# Shaping a nanobody against a Collinsella protein

The starting design is a 118-residue nanobody set against a largely helical surface of its target, an integration host factor-like helix-two turn-helix domain-containing protein from Collinsella. All structures and effects on binding here are computed, not measured.

Target: MPLPKRTSEQRQLDLAAAAAVRQARKNIKRDLKEGRIDLEHAIALPVMRRVRVRDLIRALPGVGEVATDEVMTRLSIAENRRVQGLGANQLAGLLEWWDGRQKK

Starting design: QVQLVETGGGLVQAGGSLRLSCATSGFINGIYEMGWYRQAPGKERELVASIPRYLPTKYADSVKGRFTISRDNAKNTISLEMNSLKPDDTAVYYCNIRYLDRSGRSNWGQGTQVTVSS

Folding the sequences together gives this model.
Amino acid sequence: MPLPKRTSEQRQLDLAAAAAVRQARKNIKRDLKEGRIDLEHAIALPVMRRVRVRDLIRALPGVGEVATDEVMTRLSIAENRRVQGLGANQLAGLLEWWDGRQKK
Amino acid sequence: QVQLVETGGGLVQAGGSLRLSCATSGFINGIYEMGWYRQAPGKERELVASIPRYLPTKYADSVKGRFTISRDNAKNTISLEMNSLKPDDTAVYYCNIRYLDRSGRSNWGQGTQVTVSS
């Protein structure tokens, strides 16, 4: 009986993507900071699934540690939570928070 | 409203080459990716090549080394250089825009026929 092996797609992601994933995340965070992509689009990108929610929020224009702590506490988002672990209500609340903040 | 127009299809002998081009006829607002798909008779439409927004270019295994996708960002066009064509490459080739939002919206061209004779 043959040993289990990784799928071809999974292996290709692991081998080719490590450096590319790191660079993609840097570029997405930079685009967030510069206002070229909004939070809703950035948070939906598959490469962001394992990024810490804290780091993503901190990348937003004009958002520092205090505002990050406040929104994460208000939405009951654990300090170490990754994007893939956000519940639907937490995601909706985060997007509403950001929309409200931009209108001021 | 964006319209996609494919050109460059036709009939070619096996081993030959073709270059497909896809031009947009309107302003594209938002974050998006473009790519080439194909559909042979009786088969599902499949990805041939794409240029993801933040990730490296992606090719179907069946075309790696033979096809090259390229993009002209100034003109919002993409091209597919197809070399060493095989009868199995016979299909209608479609250009696609996929928006990077939660809806997953896509916009498709009308397609261009590529026929590879043996």
């Amino acid at each position: 009986m043959p040993l289990p092996k990784r799928t071809s797609e999974q292996r290709q992601l692991d081998l080719a993507a490590a450096a590319a994933v790191r660079q993609a995340r840097k570029n997405i965070k930079r685009d967030l900071k510069e206002g070229r992509i909004d939070l809703e689009h950035a948070i939906a990108l598959p490469v962001m699934r394992r990024v810490r929610v804290r780091d993503l929020i901190r990348a937003l224009p004009g958002v520092g540690e205090v505002a990050t702590d406040e929104v994460m506490t208000r939405l009951s988002i654990a300090e170490n939570r990754r994007v893939q672990g956000l519940g639907a209500n937490q995601l909706a609340g985060l997007l509403e928070w950001w929309d409200g903040r931009q209108k001021k | 409203q964006v319209q996609l127009v494919e050109t460059g299809g036709g009939l070619v002998q096996a081993g030959g080459s073709l270059r497909l081009s896809c031009a947009t006829s309107g302003f594209i607002n938002g974050i998006y990716e473009m790519g080439w798909y194909r559909q042979a008779p009786g088969k599902e439409r499949e990805l041939v090549a794409s240029i993801p927004r933040y990730l490296p270019t992606k090719y179907a295994d069946s075309v790696k080394g033979r096809f090259t996708i390229s993009r002209d960002n100034a003109k919002n066009t993409i091209s597919l250089e197809m070399n060493s064509l095989k009868p199995d490459d016979t299909a209608v080739y479609y250009c696609n825009i996929r928006y990077l939002d939660r809806s997953g919206r896509s916009n498709w061209g009308q397609g261009t026929q590529v026929t590879v004779s043996s």

Numbering runs sequentially along each chain, not by an antibody scheme. In the binder's CDR2 loop, Tyr54 lies against target Ala24, Asn27, Ile28, Ile37 and Leu45 and hydrogen-bonds to target Asp31, while Pro56 rests on target Ala20. In CDR3, Leu100 meets target Leu45, and Arg102 lies against target Glu40 and Leu91.

Each trial mutates the template, the best binder so far. Residues are the binder's unless marked as the target's.

## Isoleucine 31 to lysine, tyrosine 54 to arginine, leucine 55 to threonine, arginine 102 to lysine

Tyr54 and Arg102 press against the target, while Ile31 grazes target Ile37 and Leu55 grazes target Ala20 and Ala24. What is the call on these mutations: keep, cut or indifferent?

Cut; predicted binding is far worse, and no reliable pose emerges. Putting a charge into Tyr54's largely nonpolar surroundings is a plausible cause.

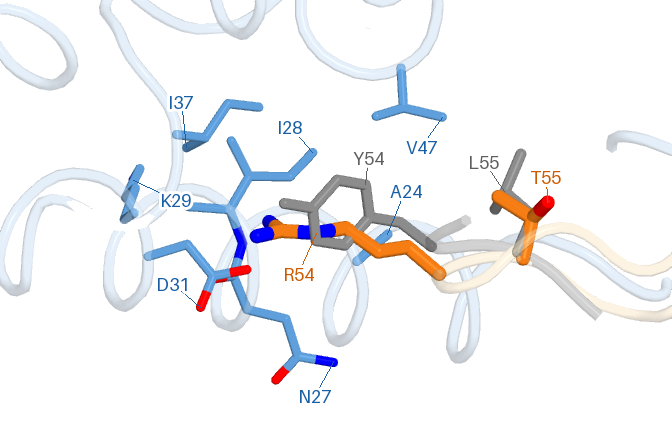
Tyrosine 54 to arginine and leucine 55 to threonine on the template's pose, with old side chains gray, new ones orange, and target residues including Ala24, Ile28 and Asp31 blue. Only one of the repeated predictions is pictured each time, with dashes for its possible hydrogen bonds; the text counts only contacts that most of the models share.

## Isoleucine 31 to arginine, proline 56 to alanine

Ile31, in CDR1, brushes target Ile37, and Pro56 sits on target Ala20. Would these mutations compromise the binder's hold?

Yes, severely, by prediction. The binder finds no dependable placement, perhaps because alanine loosens CDR2 or because target Arg36 repels the new arginine.

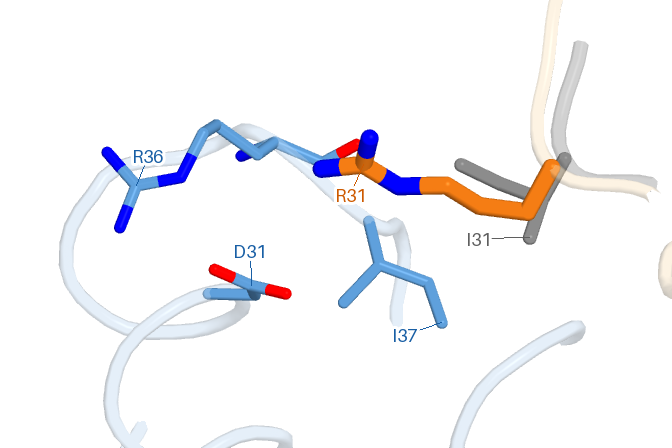
Isoleucine 31 to arginine on the template's pose, near target Asp31, Arg36 and Ile37.

## Tyrosine 54 to aspartate, proline 56 to glutamate

Both original rings lie along the target helix bearing Ala20 and Ala24. Can replacing them be regarded as beneficial?

No, it is predicted to be highly detrimental, and the pose becomes uncertain. Carboxylates are costly to bury and probably suit this surface poorly.

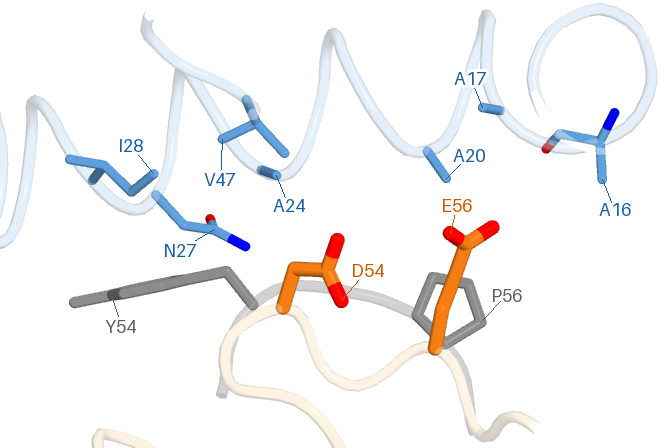
Tyrosine 54 to aspartate and proline 56 to glutamate on the template's pose, near target Ala20, Ala24 and Ile28.

## Leucine 100 to aspartate, arginine 102 to alanine

Leu100 touches target Leu45, and Arg102 touches target Glu40 and Leu91. Is this pair one to keep, cut or shrug at?

Cut; modelled binding worsens. Asp100 meets target His41, and Ala102 only skims target Ala44. The lost packing likely outweighs these replacements.

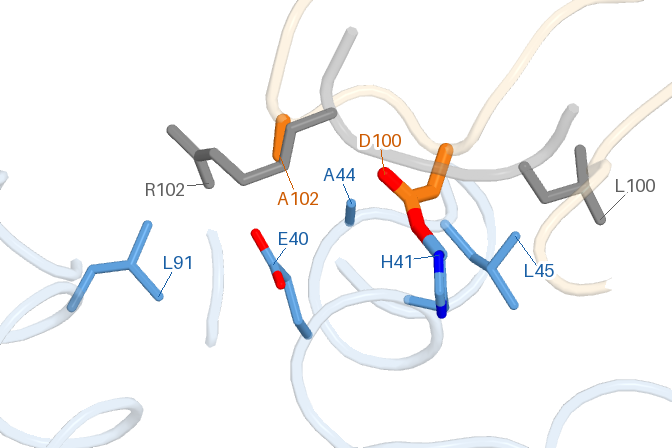
Leucine 100 to aspartate and arginine 102 to alanine, with target Glu40, His41, Ala44, Leu45 and Leu91.

## Isoleucine 28 to leucine, tyrosine 32 to leucine, arginine 98 to glutamate, arginine 102 to tyrosine

Of these residues, only Arg102 has steady contacts, with target Glu40 and Leu91. Would the set weaken the hold?

Unlikely; the predicted hold tightens, and this becomes the template. In a shifted pose, Leu32 meets target Leu45 and Tyr102 meets target His41, while Leu28 and Glu98 make no lasting contact. Arg53 gains a salt bridge to target Asp31 but approaches the like-charged target Arg36. Tyr54 leaves target Ile37, and Leu100 leaves target Leu45. The new packing and bridge may explain the gain, though no single mutation can be credited.

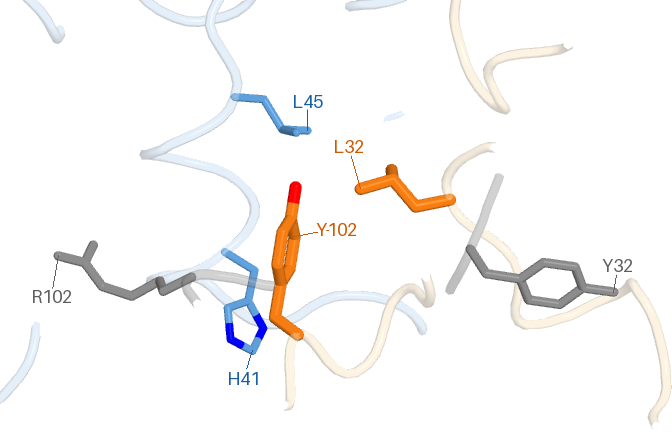
Arginine 102 to tyrosine and tyrosine 32 to leucine near target His41 and Leu45, with the old binder laid onto the new pose.

## Arginine 53 to asparagine, serine 106 to glutamate

Arg53 pairs with target Asp31 beside target Arg36, while Ser106 has no steady partner. Are these mutations beneficial for engagement?

Yes, computed binding improves, and both enter the template. The pose shifts, leaving Asn53 just brushing target Leu45. Leu32 moves from target Leu45 to target Pro46, Leu100 gains target His41 and Ala44, and Tyr102 loses target His41. Relief from charge repulsion may offset the lost bridge, but Glu106 could also contribute.

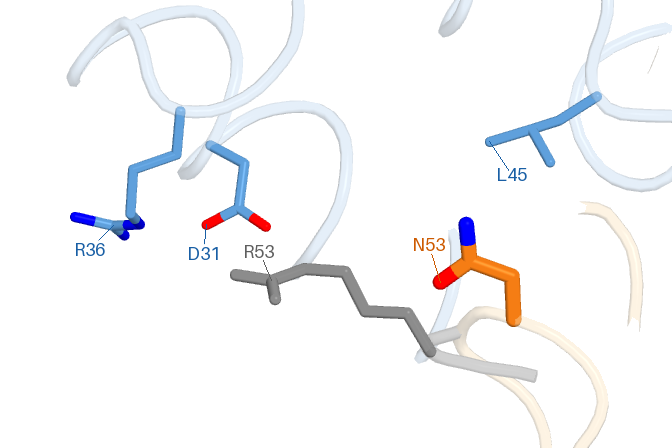
Arginine 53 to asparagine, with target Asp31, Arg36 and Leu45.

## Leucine 32 to methionine, leucine 55 to lysine

Leu32 rests on target Pro46, and Leu55 on target Ala24. Keep, cut or indifferent?

Cut; predicted binding falls sharply, with no trustworthy pose. Lysine's charge may be unwelcome where leucine made a nonpolar contact.

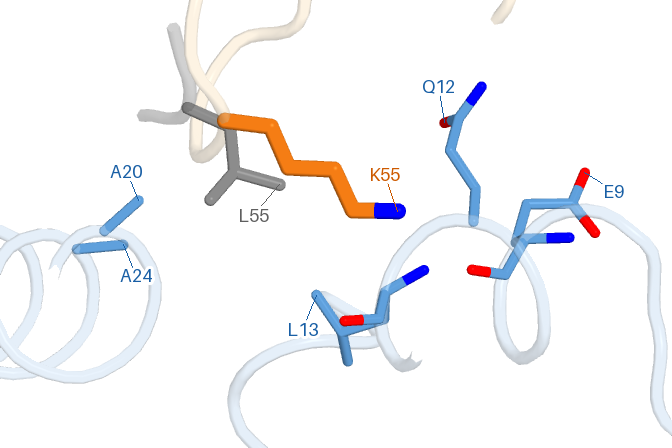
Leucine 55 to lysine on the template's pose, near target Leu13, Ala20 and Ala24.

## Tyrosine 54 to phenylalanine, leucine 55 to methionine

In this template, Tyr54 touches all its starting partners and hydrogen-bonds to target Asp31, while Leu55 meets target Ala24. Would these mutations loosen the hold?

Yes, greatly, in the prediction, and no clear pose remains. Phenylalanine lacks the hydroxyl for that hydrogen bond, a possible cause, although methionine may share the blame.

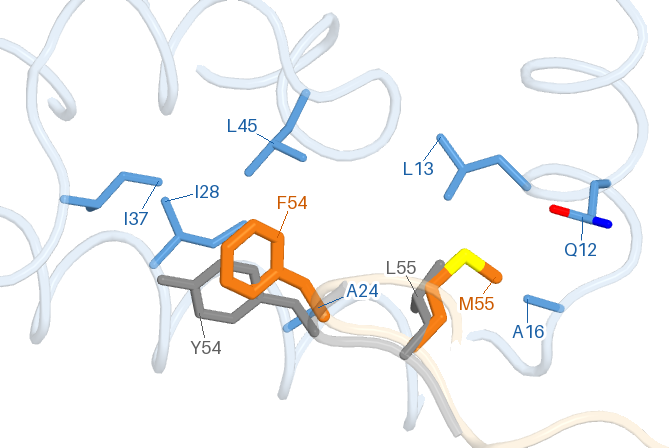
Tyrosine 54 to phenylalanine and leucine 55 to methionine on the template's pose, near target Ala24, Ile28, Ile37 and Leu45.

## Glutamate 33 to aspartate, leucine 100 to valine

Glu33 has no steady partner, while Leu100 spans target His41, Ala44 and Leu45. Can shortening both be counted as beneficial?

No, it is computed to be strongly detrimental. Val100 keeps target Ala44 and Leu45 but loses target His41, and Asp33 remains unengaged. The pose shifts, moving Leu55 from target Ala24 to target Val47. These modest changes do not readily explain so large a drop.

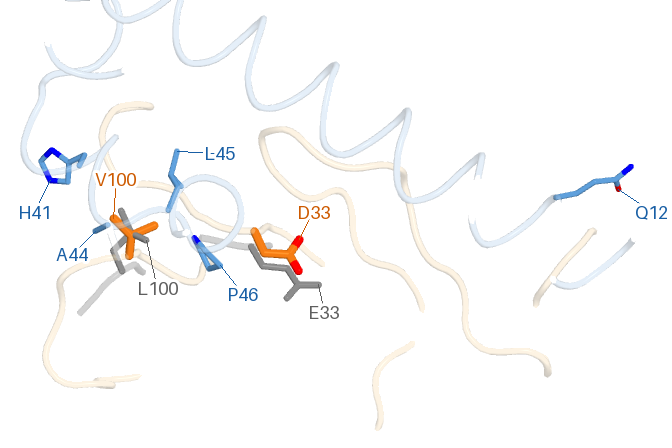
Leucine 100 to valine and glutamate 33 to aspartate, with target His41, Ala44, Leu45 and Pro46.

## Tyrosine 54 to arginine, tyrosine 102 to glutamate

Tyr54 covers the patch around target Ile28 and Asp31, while Tyr102 currently lacks a steady contact. What is the call?

Cut; expected binding is much worse, and the placement is unresolved. Arginine could in principle pair with target Asp31, but probably cannot reproduce the ring's packing.

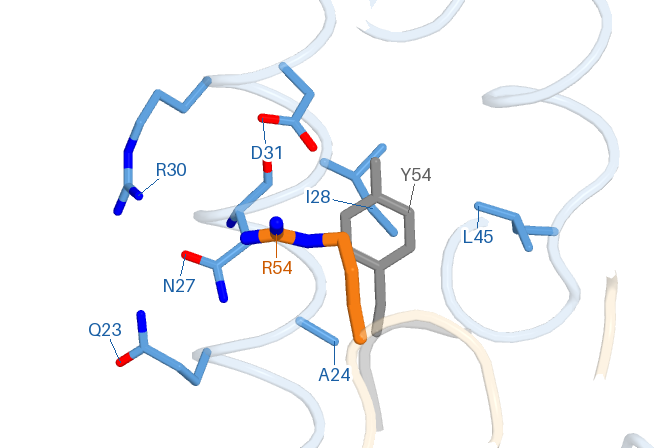
Tyrosine 54 to arginine on the template's pose, near target Ala24, Asn27, Ile28 and Asp31.

## Glycine 30 to lysine, tyrosine 54 to valine

Gly30 skims target His41, and Tyr54 reaches from target Ala24 to target Leu45. Would this pair compromise the hold?

Yes, the modelled hold is far weaker. The binder adopts a different pose in which neither new residue makes steady contact. Valine is probably too short to fill tyrosine's place.

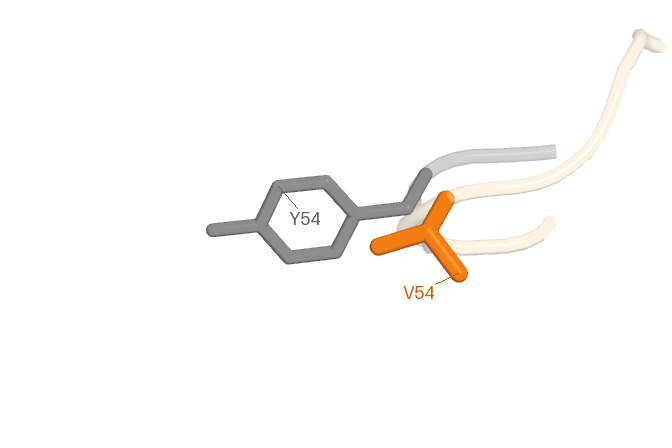
Tyrosine 54 to valine, with the old binder laid onto the new pose and no target residue close enough to draw.

## Tyrosine 54 to phenylalanine, leucine 55 to serine

Tyr54 bonds to target Asp31, and both residues touch target Ala24. Does engagement benefit from these mutations?

No, predicted engagement suffers badly, without a credible pose. Losing tyrosine's hydroxyl and leucine's bulk together likely undermines CDR2's grip.

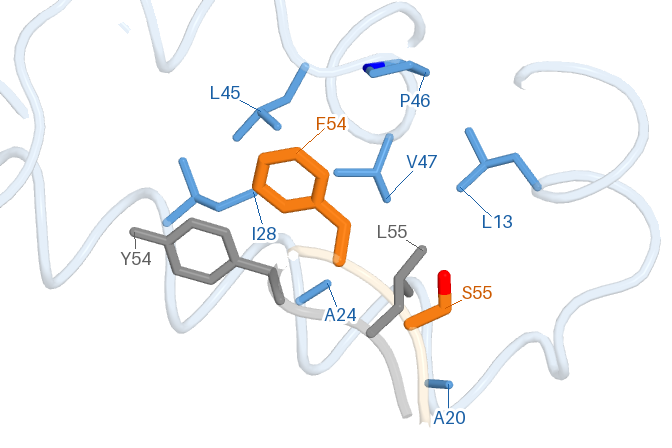
Tyrosine 54 to phenylalanine and leucine 55 to serine on the template's pose, near target Ala24, Ile28 and Leu45.

## Asparagine 29 to arginine, leucine 32 to isoleucine, tyrosine 54 to phenylalanine, leucine 55 to isoleucine

Asn29 grazes target His41, Leu32 meets target Pro46, Tyr54 bonds to target Asp31, and Leu55 meets target Ala24. Keep, cut or indifferent?

Cut; computed binding is far worse, and the pose is indefinite. Every Phe54 variant fares this way, which suggests the hydroxyl matters, but each also replaces Leu55.

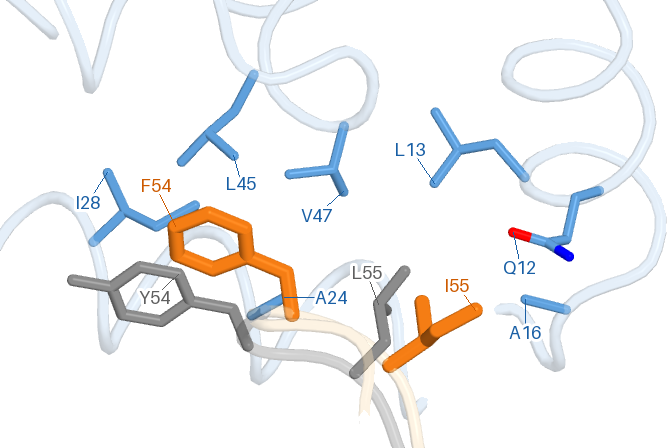
Tyrosine 54 to phenylalanine and leucine 55 to isoleucine on the template's pose, near target Ala24, Ile28, Leu45 and Val47.

## Glycine 30 to asparagine, asparagine 53 to arginine

Gly30 lightly touches target His41, as Asn53 does target Leu45. Would these mutations weaken the hold?

Unlikely; it is predicted to tighten, and both join the template. Arg53 regains its bridge to target Asp31 near target Arg36, while Asn30 has no steady partner. As the pose shifts, Leu32 returns to target Leu45, Leu100 trades target His41 and Ala44 for target Ile37, and Asp101's backbone hydrogen-bonds to target His41.

Both removing and restoring Arg53 accompany gains, so its value probably depends on the pose and the accompanying mutations.

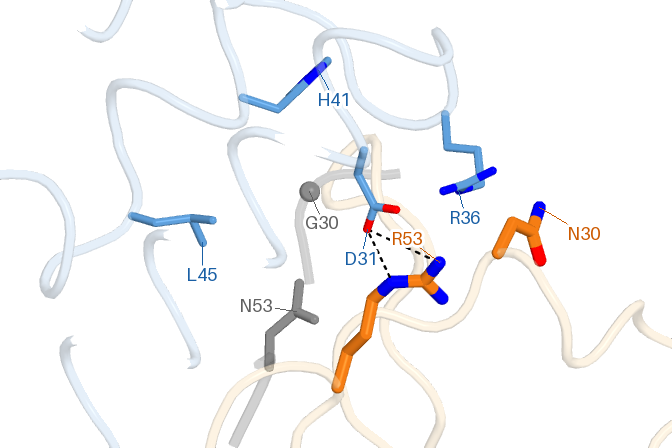
Asparagine 53 to arginine and glycine 30 to asparagine, with target Asp31, Arg36, His41 and Leu45.

## Leucine 32 to glutamine, tyrosine 102 to phenylalanine

Leu32 rests on target Leu45. Tyr102 now lies across target His41, Ala44 and Leu45 and hydrogen-bonds to that histidine's backbone. Can these mutations be regarded as beneficial?

No, they are predicted to be very detrimental. Gln32 disengages, and Phe102 lies on target Glu40, His41 and Ala44 without the hydrogen bond. Arg53 loses its bridge, and Tyr54 replaces Leu100 on target Ile37. Lost polar bonds and poorer cover of target Leu45 may both matter.

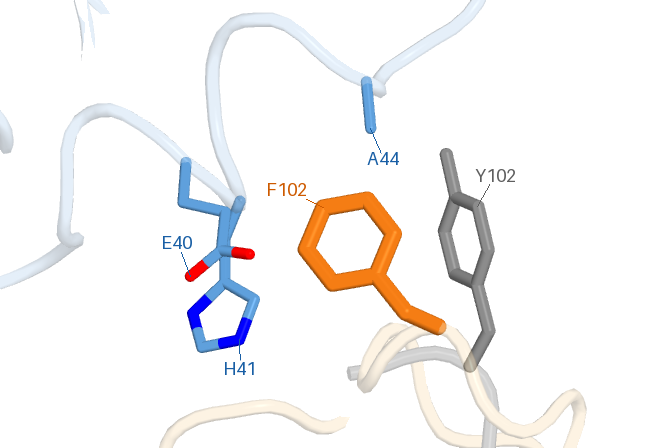
Tyrosine 102 to phenylalanine near target Glu40, His41 and Ala44, with the old binder laid onto the new pose.

## Leucine 55 to valine, tyrosine 102 to threonine

Leu55 now meets target Val47, while Tyr102 covers target His41, Ala44 and Leu45. What is the call on this pair?

Cut; modelled binding drops steeply. Val55 only grazes target Ala24, and Thr102 only grazes target His41. Asp101 loses its backbone bond, though Tyr54 gains target Ile37. The smaller side chains seem to lack the necessary reach.

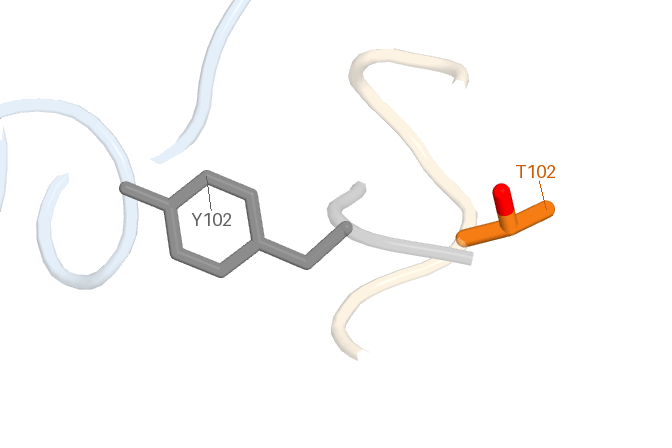
Tyrosine 102 to threonine, with the old binder laid onto the new pose and no target residue near enough to show.

## Aspartate 101 to threonine, tyrosine 102 to threonine

Both original residues hydrogen-bond to target His41. Would replacing them compromise the hold?

Yes, the expected hold is far weaker. Thr101 preserves the backbone bond to target His41 and Leu100 adds its own, but Thr102 merely brushes target Asp38, Glu40 and His41. Backbone bonding apparently cannot make up for the lost tyrosine.

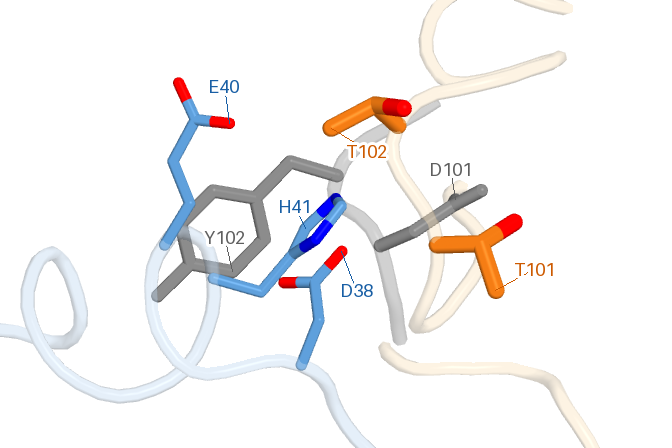
Tyrosine 102 to threonine and aspartate 101 to threonine near target Asp38, Glu40 and His41, with the old binder laid onto the new pose.

## Arginine 53 to phenylalanine, tyrosine 102 to arginine

Arg53 pairs with target Asp31, and Tyr102 lies along the target helix around His41. Is this exchange beneficial?

No, computed engagement is much poorer. In a different pose, Phe53 rests on target His41 and Leu45, and Arg102 forms a salt bridge with target Glu40. These contacts presumably fail to repay the loss of the previous arrangement.

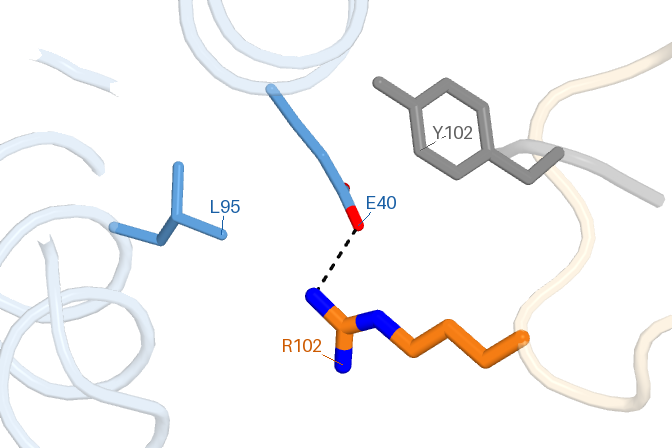
Tyrosine 102 to arginine near target Glu40 and Leu95, with the old binder laid onto the new pose.

## Leucine 32 to phenylalanine, arginine 53 to glutamate

Leu32 touches target Leu45, and Arg53 sits by target Asp31 and Arg36. Keep, cut or indifferent?

Cut; predicted binding is far worse, with no settled pose. Glutamate may be repelled by target Asp31, and phenylalanine may crowd target Leu45.

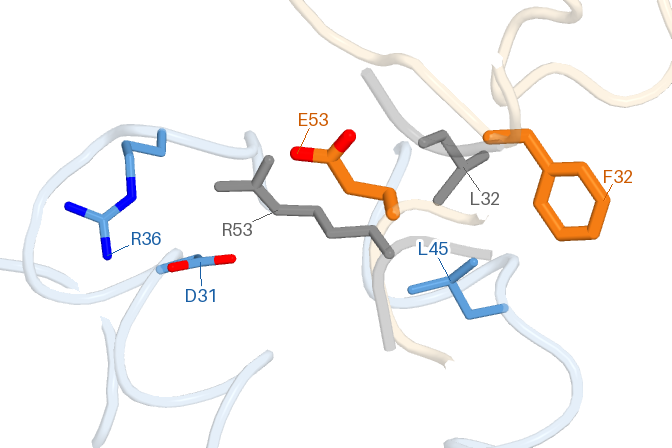
Arginine 53 to glutamate and leucine 32 to phenylalanine, with target Asp31, Arg36 and Leu45.

## Which design comes out ahead?

The best is the template formed by glycine 30 to asparagine and the return of Arg53. It also carries Leu28, Leu32, Glu98, Tyr102 and Glu106. Its predicted binding is far better than the starting design's, and its interface is modelled with confidence.

Final design: QVQLVETGGGLVQAGGSLRLSCATSGFLNNILEMGWYRQAPGKERELVASIPRYLPTKYADSVKGRFTISRDNAKNTISLEMNSLKPDDTAVYYCNIEYLDYSGRENWGQGTQVTVSS

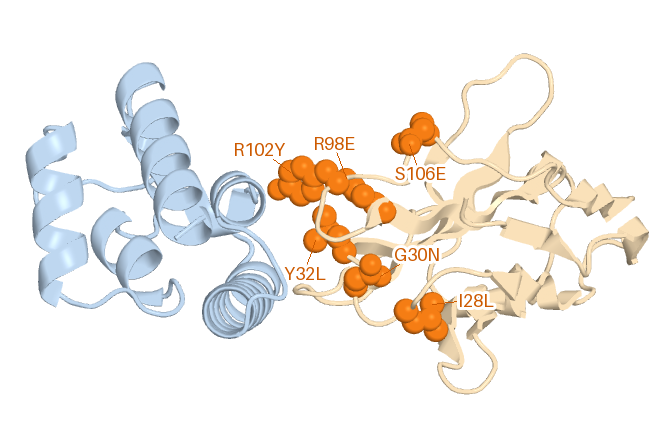
The final complex, with the target pale blue, the binder pale orange and side chains that differ from the start as orange spheres.

## What does this target want from a binder?

The predictions favor a tyrosine in each of CDR2 and CDR3, combining ring packing with a hydrogen bond. Tyr54 covers target Ala24, Asn27, Ile28 and Leu45 and bonds to target Asp31. Tyr102 covers target His41, Ala44 and Leu45 and bonds to the histidine's backbone.

Around them, the predictions favor nonpolar side chains: Leu32 on target Leu45, Leu55 on target Val47, Pro56 on target Ala20, and Leu100 on target Arg36 and Ile37. Position 101 bonds through its backbone. Arg53 supplies a salt bridge to target Asp31, although asparagine also serves in a shifted pose.

They disfavor replacing either tyrosine, even with phenylalanine, as well as charges at positions 54 to 56, glutamate or phenylalanine at 53, and shorter or more polar substitutes for the contacting leucines. Because every trial combines mutations, each of these preferences remains an inference.